The target is a YCII-related domain-containing protein from Pseudomonadota.

Target sequence: MKYLILIYGAESDWADLSPERAAEIMGAYGAYTEKLQAAGVFVAGDELDAVATAKSVRGVGGTQVVDGPFVDTKESLGGYYLIECATEAEALNWAKQAPTMLHGGGVELRPVMVR

Starting nanobody, numbered sequentially along the chain: QVQLVETGGGLVQAGGSLRLSCAASGRTSSPKVMAWFRQAPGTEREFVALIYFFGKGEYADSVKGRFVISRDNDKNMAYLQMNSLKSEDTAIYYCGARLSLMGGPPGSPGGVDYWGQGTQVTVSS

Structure prediction before any mutation:
């Protein structure tokens, strides 16, 4: 089964990163990504651009285009992984290992619908 | 989209020096990491050096003490000063840019978001 690991955080926490913390975060995500790949569960993953670059499309026929994220919250979606593994328990274990404690926020684990 | 263009490659005698340049364009934000990799015929692309946006450099053991990486964030440029060149340094040198905090390990090919086309460095005896 496939699962999304959705990375959330407050962008203000990113703006104040020290050089040492930024390097630490890059290393931790590097190690996490490599672990997913070595275990054979990595499908895709990437970091999203700043929330300010988001556009939301609403209305019938997509007639309303609004600057900003669909939901205006303190913690916004900043990145994702798509993983494929045998069980939800395994997927949850991977979600718990995401290095969000280095920058705050957290992750949402969302199963991809099986067709 | 980021485009990377390497310059400064060429032919040099052993013991000589070259300075490689890499220009990043296409986005206004400076890459979080700029890196150099190299590839000799019949080998995998190998890490040479990287530099974080805050100026800290890291080097492969094989080039430590001979190569110096630097960058100019205002110009989105990275530079590799290669001194005391050896025939073993002959390779195509690739510039890489990392824009994101997430990704593969810094200093691995998987940690690079965008690659340049490469520039040839040939060290003759």

All structures and binding outcomes here were computed, and none was measured in an experiment.

## Step 1: positions 27 and 52

Mutating the binder's Arg27 to Leu and Tyr52 to Leu was predicted to reduce affinity greatly compared with the running best, at this point the starting nanobody. Arg27, in the CDR1 loop, had formed a salt bridge with target Asp49, while Tyr52, in CDR2, had rested against the target's helical residues Ala23 and Met26. Leucine offers neither a charge nor a broad ring, so either loss could have mattered. The variant could not be placed reliably on the target, and both mutations were discarded.

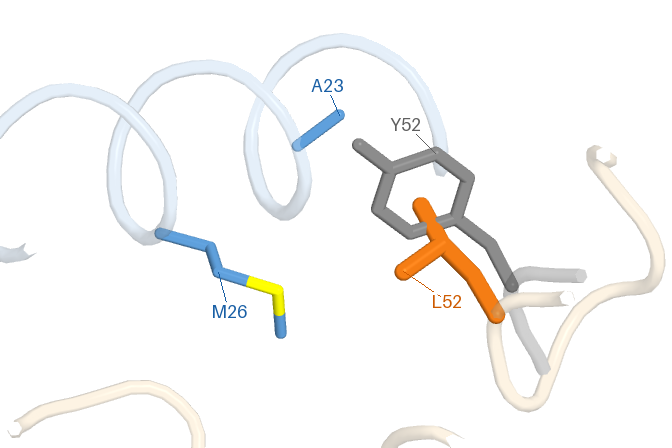
Binder Tyr52 to Leu beside target Ala23 and Met26, with the old side chain in gray, the new one in orange and target residues in blue. Only one of the repeated predictions is pictured each time, with dashes for its possible hydrogen bonds; the discussion ignores those that don't recur across predictions.

## Step 2: positions 100 and 104

With Ser100 to Ala and Gly104 to Leu in CDR3, the binder outperformed the running best in the prediction. Alanine lay against target Glu47, as serine had. Gly104 had only grazed target Gly30 and Thr33, whereas leucine reached across the helix surface at Thr33, Glu34 and Gln37. Even polar residues have carbon atoms that a leucine can cover, which may explain the gain, though this step did not separate the mutations. Both were carried forward.

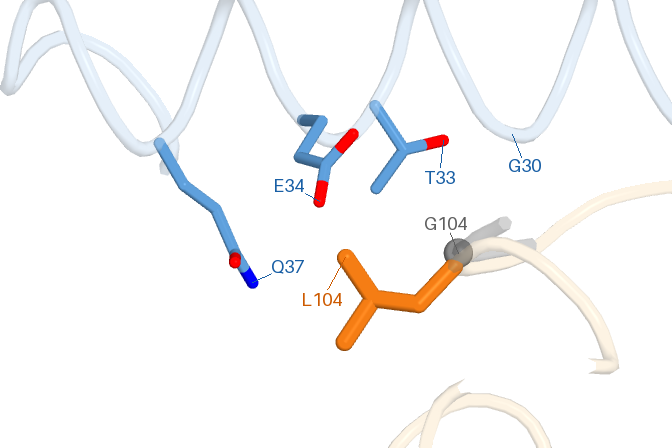
Binder Gly104 to Leu with target Gly30, Thr33, Glu34 and Gln37.

## Step 3: positions 52 and 102

Relative to the running best, the binder mutations Tyr52 to Phe and Met102 to Arg seemed to strongly disfavor the modelled complex. No trustworthy binding arrangement emerged. Met102, in CDR3, had nestled among target Tyr29, Asp46, Glu47, Gly79 and Tyr81, with its backbone hydrogen-bonded to Glu47. Burying arginine's charge in such a partly aromatic site could be costly despite the nearby acids. Position 52 lost its hydroxyl at the same time, so the cause remained uncertain. Neither mutation was kept.

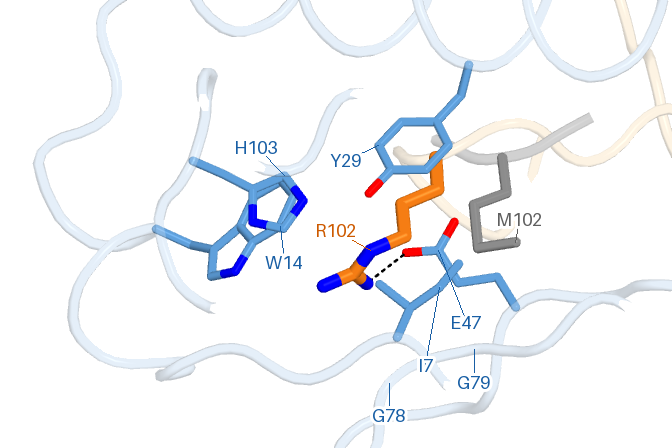
Binder Met102 to Arg among target residues including Ile7, Trp14, Tyr29, Glu47 and Gly79.

## Step 4: position 104

For Leu104 to Lys in the binder, the predicted consequence was a large loss in complex formation. Leucine's contacts with target Thr33, Glu34 and Gln37 gave way to a model with no dependable placement. Lysine might have been expected to pair with Glu34, but the result suggested that nonpolar coverage mattered more here than an opposite charge. Leu104 stayed.

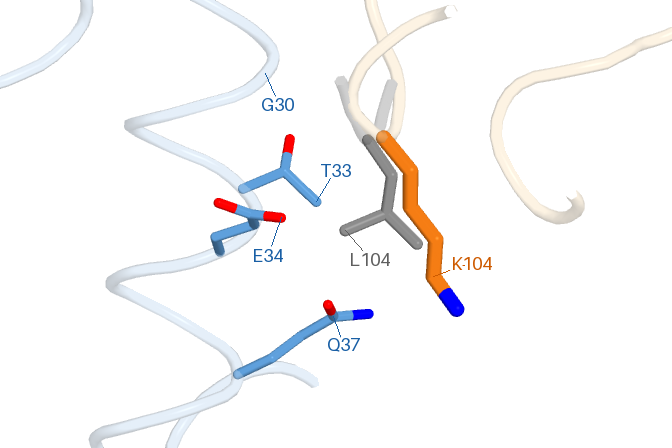
Binder Leu104 to Lys with target Gly30, Thr33, Glu34 and Gln37.

## Step 5: positions 33 and 104

The binder mutations Val33 to Ala and Leu104 to Tyr were predicted to lower affinity compared with the running best. In CDR1, the shorter alanine hardly reached target Met26, which valine had pressed against. Tyr104 kept contact with target Thr33 and Gln37 and hydrogen-bonded to the latter, but gave up Glu34. Binder Tyr52 also lost target Ala23. The new hydrogen bond apparently did not repay the lost packing, and the pair was dropped.

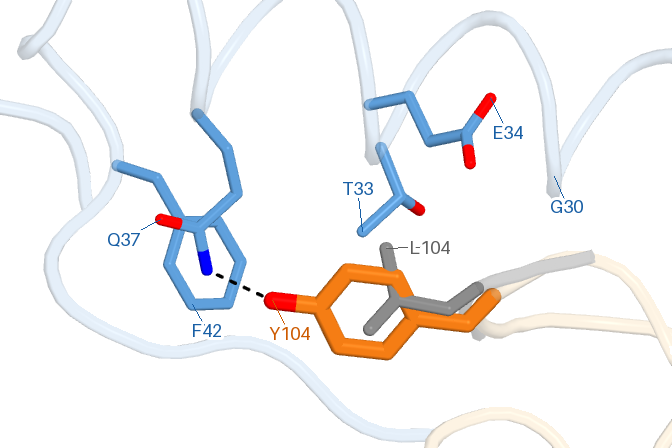
Binder Leu104 to Tyr with target Gly30, Thr33, Glu34, Gln37 and Phe42.

## Step 6: positions 52 and 103

With Tyr52 to Phe and Gly103 to Leu in place, the modelled binder fell far short of the running best and had no well-defined position on the target. Gly103, in CDR3, had made a backbone-to-backbone hydrogen bond with target Gly30. So close an approach probably left little room for a side chain, although the change at 52, beside target Ala23 and Met26, could also have contributed. Both mutations were set aside.

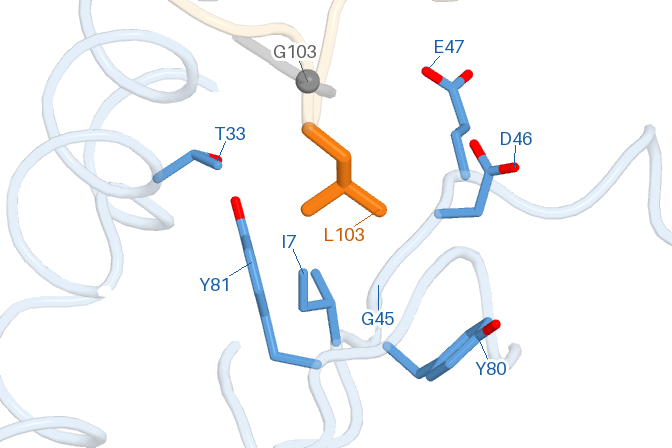
Binder Gly103 to Leu amid target residues including Thr33, Asp46, Glu47 and Tyr81.

## Step 7: position 101

Relative to the running best, binder Leu101 to Lys appeared to weigh heavily against the computed complex. This CDR3 leucine had lain against target Trp14 and Met26 while its backbone hydrogen-bonded to Glu47. With lysine, no credible bound structure was obtained. Those hydrophobic neighbors would probably do little to replace the water around a charged amino group. Leucine was retained.

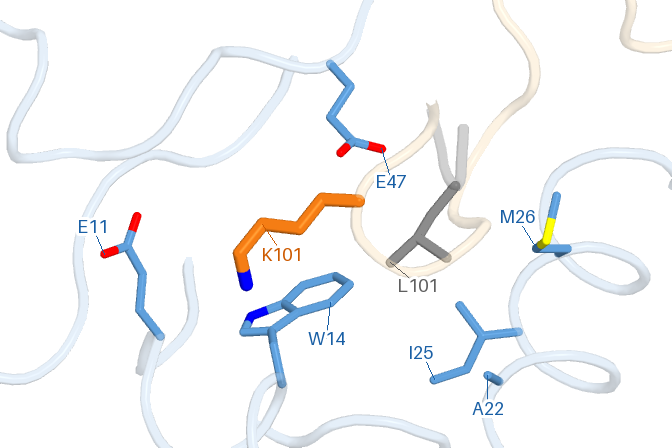
Binder Leu101 to Lys, laid onto the earlier design's pose, near target Trp14, Ala22, Ile25, Met26 and Glu47.

## Step 8: positions 52 and 101

Tyr52 to Ser and Leu101 to Val in the binder brought a large predicted loss in complex formation. Both shrank side chains that had touched target Met26, with Tyr52 also covering Ala23 and Leu101 also meeting Trp14. The variant found no convincing fit, perhaps because too little of this nonpolar patch remained covered. Neither mutation went forward.

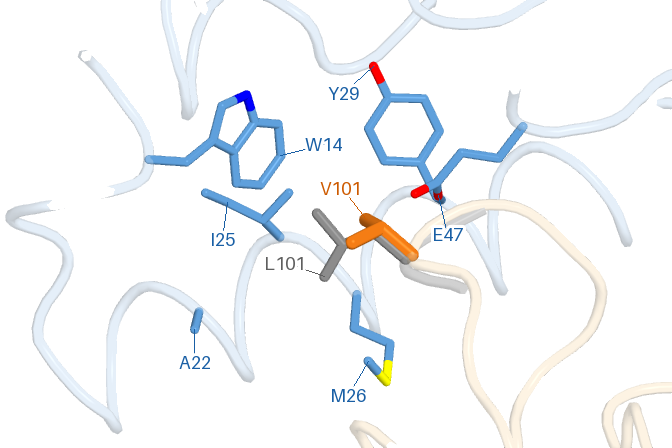
Binder Leu101 to Val with target Trp14, Ala22, Ile25, Met26, Tyr29 and Glu47.

## Step 9: positions 52 and 101

Compared with the running best, binder Tyr52 to Ser and Leu101 to Phe were expected to weaken binding. Ser52 made no lasting contact. Phe101 kept leucine's interactions and added target Ala22 and Ile25. Elsewhere, binder Phe54 shifted from target Ala23 to Ala22, and binder Arg98 lost Met26.

This variant differed from that of step 8 only at 101 and suffered less, suggesting that phenylalanine filled the site better than valine when serine occupied 52. The running best was unchanged.

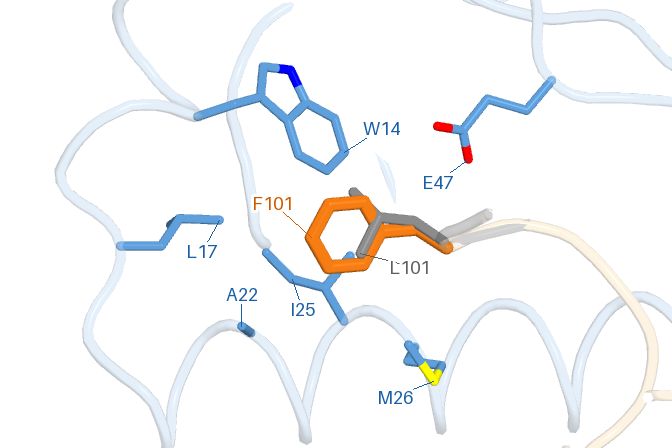
Binder Leu101 to Phe with target Trp14, Leu17, Ala22, Ile25, Met26 and Glu47.

## Step 10: position 103

With Gly103 to Arg alone, the binder was predicted to underperform the running best by a wide margin. Glycine had hydrogen-bonded to the backbone of target Gly30, whereas the arginine variant could not be positioned with any certainty. Together with step 6, this suggested that a bulky side chain, charged or not, obstructs the loop's close approach. Gly103 remained.

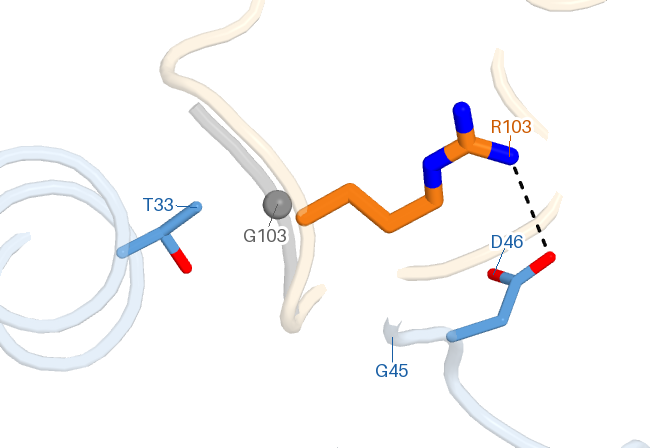
Binder Gly103 to Arg near target Thr33, Gly45 and Asp46.

## Step 11: positions 56 and 104

Relative to the running best, binder Lys56 to Gly and Leu104 to Gly seemed to make the modelled complex less favorable. Position 56, in CDR2, had no persistent target contact with either residue. At 104, coverage of target Thr33, Glu34 and Gln37 dwindled to a light brush with Gly30 and Thr33. Binder Leu101 picked up target Ala22, while Tyr52 lost Met26. Removing the leucine was the likelier cause, and both mutations were rejected.

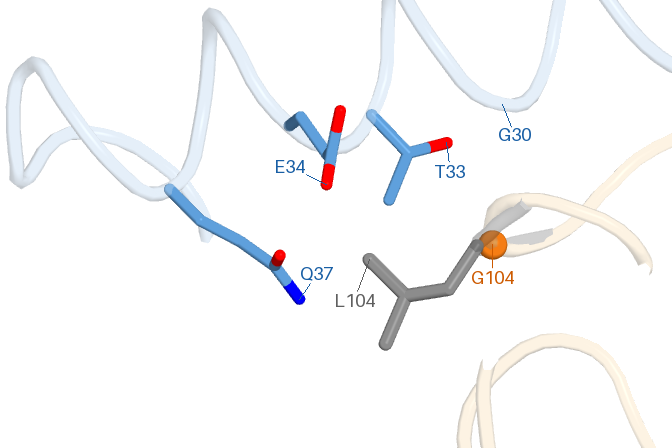
Binder Leu104 to Gly with target Gly30, Thr33, Glu34 and Gln37.

## Step 12: positions 27 and 105

For binder Arg27 to Leu with Pro105 to Ser, the computed consequence was a steep loss in complex formation. Leu27 gave up the salt bridge to target Asp49 and found no stable partner. In CDR3, Pro105 had sat against target Gly30 and Glu34, which serine only skimmed. Proline also restricts the backbone, so replacing it may have loosened the loop. The two effects could not be separated, and neither mutation was adopted.

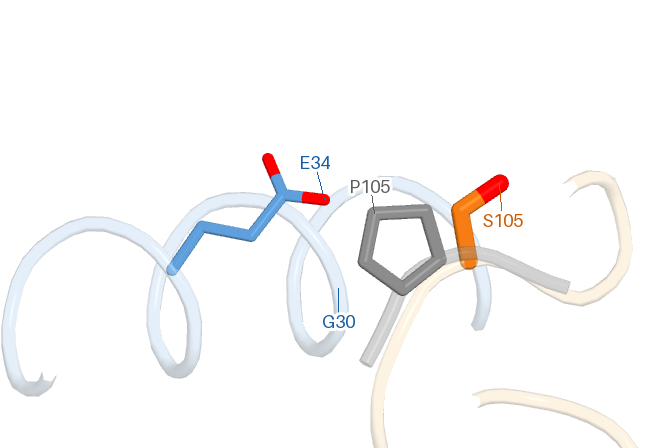
Binder Pro105 to Ser beside target Gly30 and Glu34.

## Step 13: positions 27 and 100

Binder Arg27 to Lys and Ala100 to Lys were predicted to enhance affinity over the running best. Lys27 did not hold the salt bridge to target Asp49, showing that this interaction was dispensable here. Lys100 kept the contact with Glu47 and formed a new salt bridge with Asp46, on an acidic stretch of target strand well suited to a positive charge. That bridge plausibly drove the gain, even as binder Tyr52 and Leu101 lost target Met26 and Leu101 gained Ala22. Both lysines joined the running best.

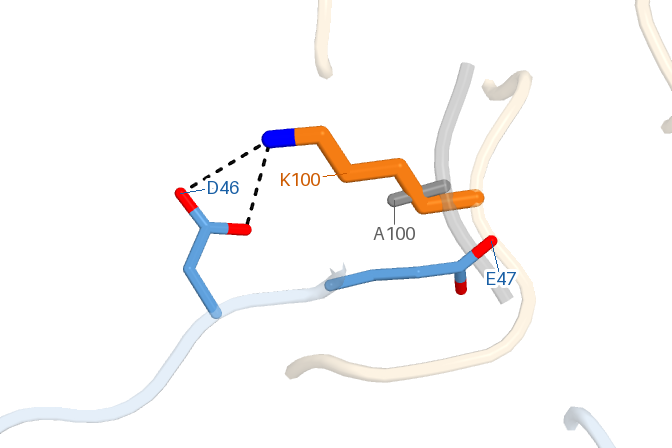
Binder Ala100 to Lys beside target Asp46 and Glu47.

## Step 14: position 101

With Leu101 to Ile in place, the binder surpassed the running best in the prediction. Leucine had by then been touching target Ala22 and Ile25. Isoleucine left Ala22 but met Trp14, Ile25, Met26 and Tyr29, preserving the backbone hydrogen bond to Glu47. The two side chains are the same size, so the benefit probably came from shape, with isoleucine branching nearer the backbone while reaching farther than valine. Ile101 was carried forward.

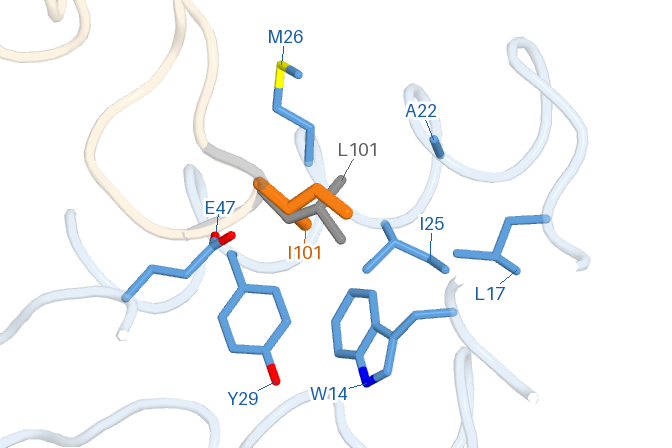
Binder Leu101 to Ile with target Trp14, Leu17, Ala22, Ile25, Met26, Tyr29 and Glu47.

## Step 15: positions 100 and 101

Relative to the running best, binder Lys100 to Ser and Ile101 to Phe appeared to disfavor the predicted complex. Serine still touched target Glu47 but could not form the salt bridge to Asp46. Phenylalanine exchanged target Tyr29 for Ala22. CDR2 contacts shifted too, with binder Tyr52 regaining Met26, Phe53 moving from Pro19 to Ala22, and Phe54 losing Glu20. Either the missing charge or the altered fit could have been responsible, and Lys100 and Ile101 stayed.

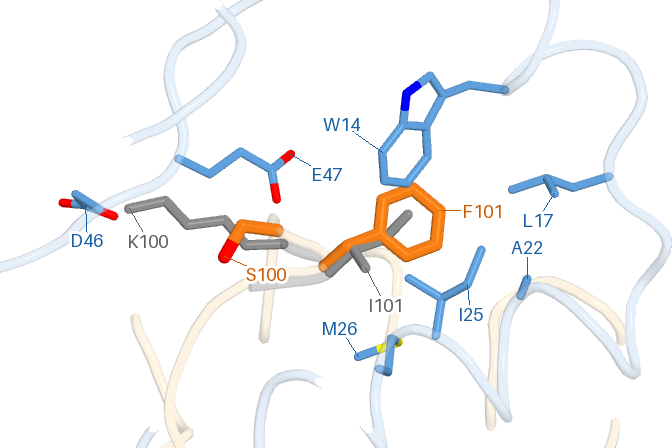
Binder Ile101 to Phe and Lys100 to Ser with target residues including Trp14, Ile25, Met26, Asp46 and Glu47.

## Step 16: position 104

Binder Leu104 to Gly, on its own, produced a predicted loss in complex formation. Leucine had been resting on target Thr33, while glycine made only glancing contact there and at Gly30. Binder Gly103 gained a backbone hydrogen bond to Thr33, and Phe53 lost target Pro19. This step isolated the value of the leucine, supporting the reading of steps 2 and 11, and Leu104 was kept.

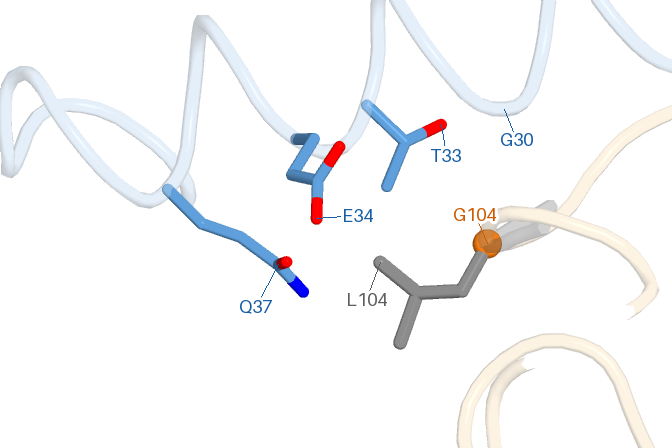
Binder Leu104 to Gly beside target Gly30, Thr33, Glu34 and Gln37.

## Step 17: positions 52 and 106

Compared with the running best, binder Tyr52 to Leu and Pro106 to Gly were predicted to cut affinity sharply. Tyr52 had touched target Ala23, and Pro106, in CDR3, had leaned on Met26. The variant's position on the target was unresolved. Swapping rigid proline for flexible glycine may have cost both packing and loop order, but the tyrosine was removed as well. Both mutations were discarded.

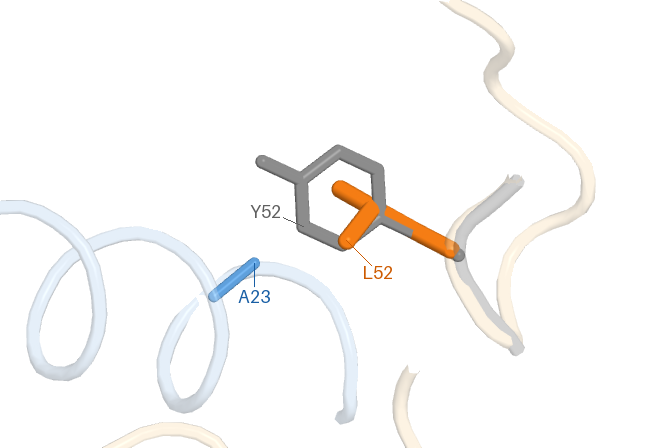
Binder Tyr52 to Leu, laid onto the earlier design's pose, beside target Ala23.

## Step 18: position 53

With Phe53 to Ser in CDR2, the modelled binder did better than the running best. Phenylalanine had lain against target Pro19, which serine scarcely reached, so the contacts did not explain the gain. A small polar residue may simply have suited this spot better than a large ring. Ser53 was carried forward.

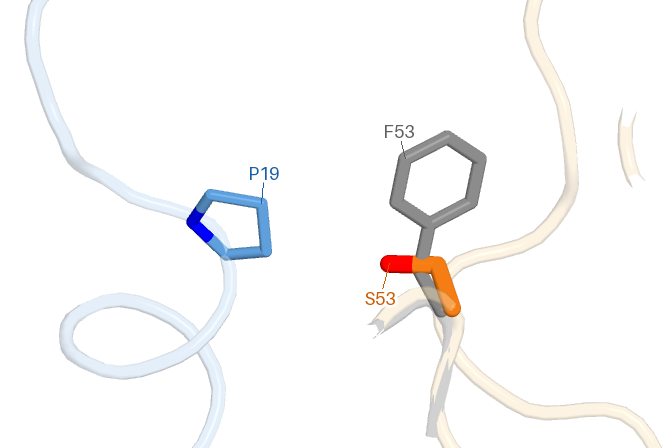
Binder Phe53 to Ser beside target Pro19.

## Step 19: position 104

Relative to the running best, binder Leu104 to Ile seemed to hinder the computed complex. Leucine had covered target Thr33 and Gln37, but isoleucine only brushed them. Binder Lys100 gained packing against target Asp46, Met102 reached Trp14, and Gly103 hydrogen-bonded to Thr33. However, Ile101 lost target Tyr29, and Met102 lost Asp46 and Tyr81. The same swap had helped at 101, but here branching near the backbone apparently fitted less well. Leu104 remained.

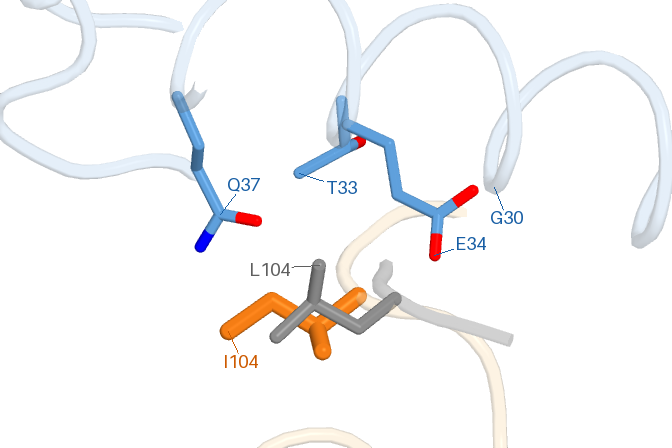
Binder Leu104 to Ile with target Gly30, Thr33, Glu34 and Gln37.

## What the predictions favor

The best design overall came from step 18. It carried Arg27 to Lys, Phe53 to Ser, Ser100 to Lys (by way of Ala), Leu101 to Ile and Gly104 to Leu. It was predicted to bind far better than the starting nanobody, with a confidently modelled interface.

Final sequence: QVQLVETGGGLVQAGGSLRLSCAASGKTSSPKVMAWFRQAPGTEREFVALIYSFGKGEYADSVKGRFVISRDNDKNMAYLQMNSLKSEDTAIYYCGARLKIMGLPPGSPGGVDYWGQGTQVTVSS

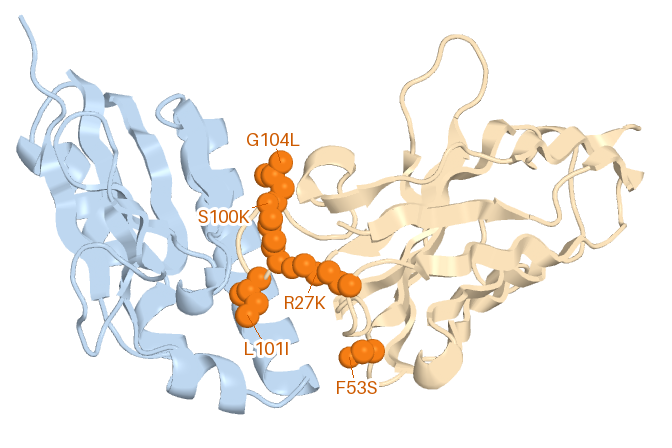
The whole final complex, with the target in pale blue, the binder in pale orange and side chains that differ from the start as orange spheres.

The predictions favor a binder whose CDR3 spans the target's helical face and the neighboring strand. At binder position 100, they favor lysine, paired with target Asp46. Position 101 calls for a hydrophobic side chain, best of all isoleucine among those tried, against target Ile25, Met26 and Tyr29. Met102 sits among target Ile7, Tyr29, Gly79 and Tyr81, and the backbones of both 101 and 102 hydrogen-bond to Glu47. Glycine at 103 allows a close approach to target Gly30, and leucine at 104 covers Thr33 and Gln37.

Around this core, binder Lys32, Val33, Arg98 and Pro106 surround target Met26, Pro105 meets Gly30 and Glu34, and Tyr52 and Phe54 cover the region around Ala23. Every variant that replaced Val33, Tyr52, Met102, Pro105 or Pro106 fared worse, though always alongside a second mutation, so the case for keeping each is indirect. Position 53 did better with serine than phenylalanine, and the salt bridge from position 27 was not required.

The clearest things to avoid are lysine at binder position 101 or 104, a bulky residue at 103, and glycine or isoleucine in place of Leu104. Although the target presents several acidic residues, the predictions favor adding positive charge only where it can reach one without displacing close nonpolar packing.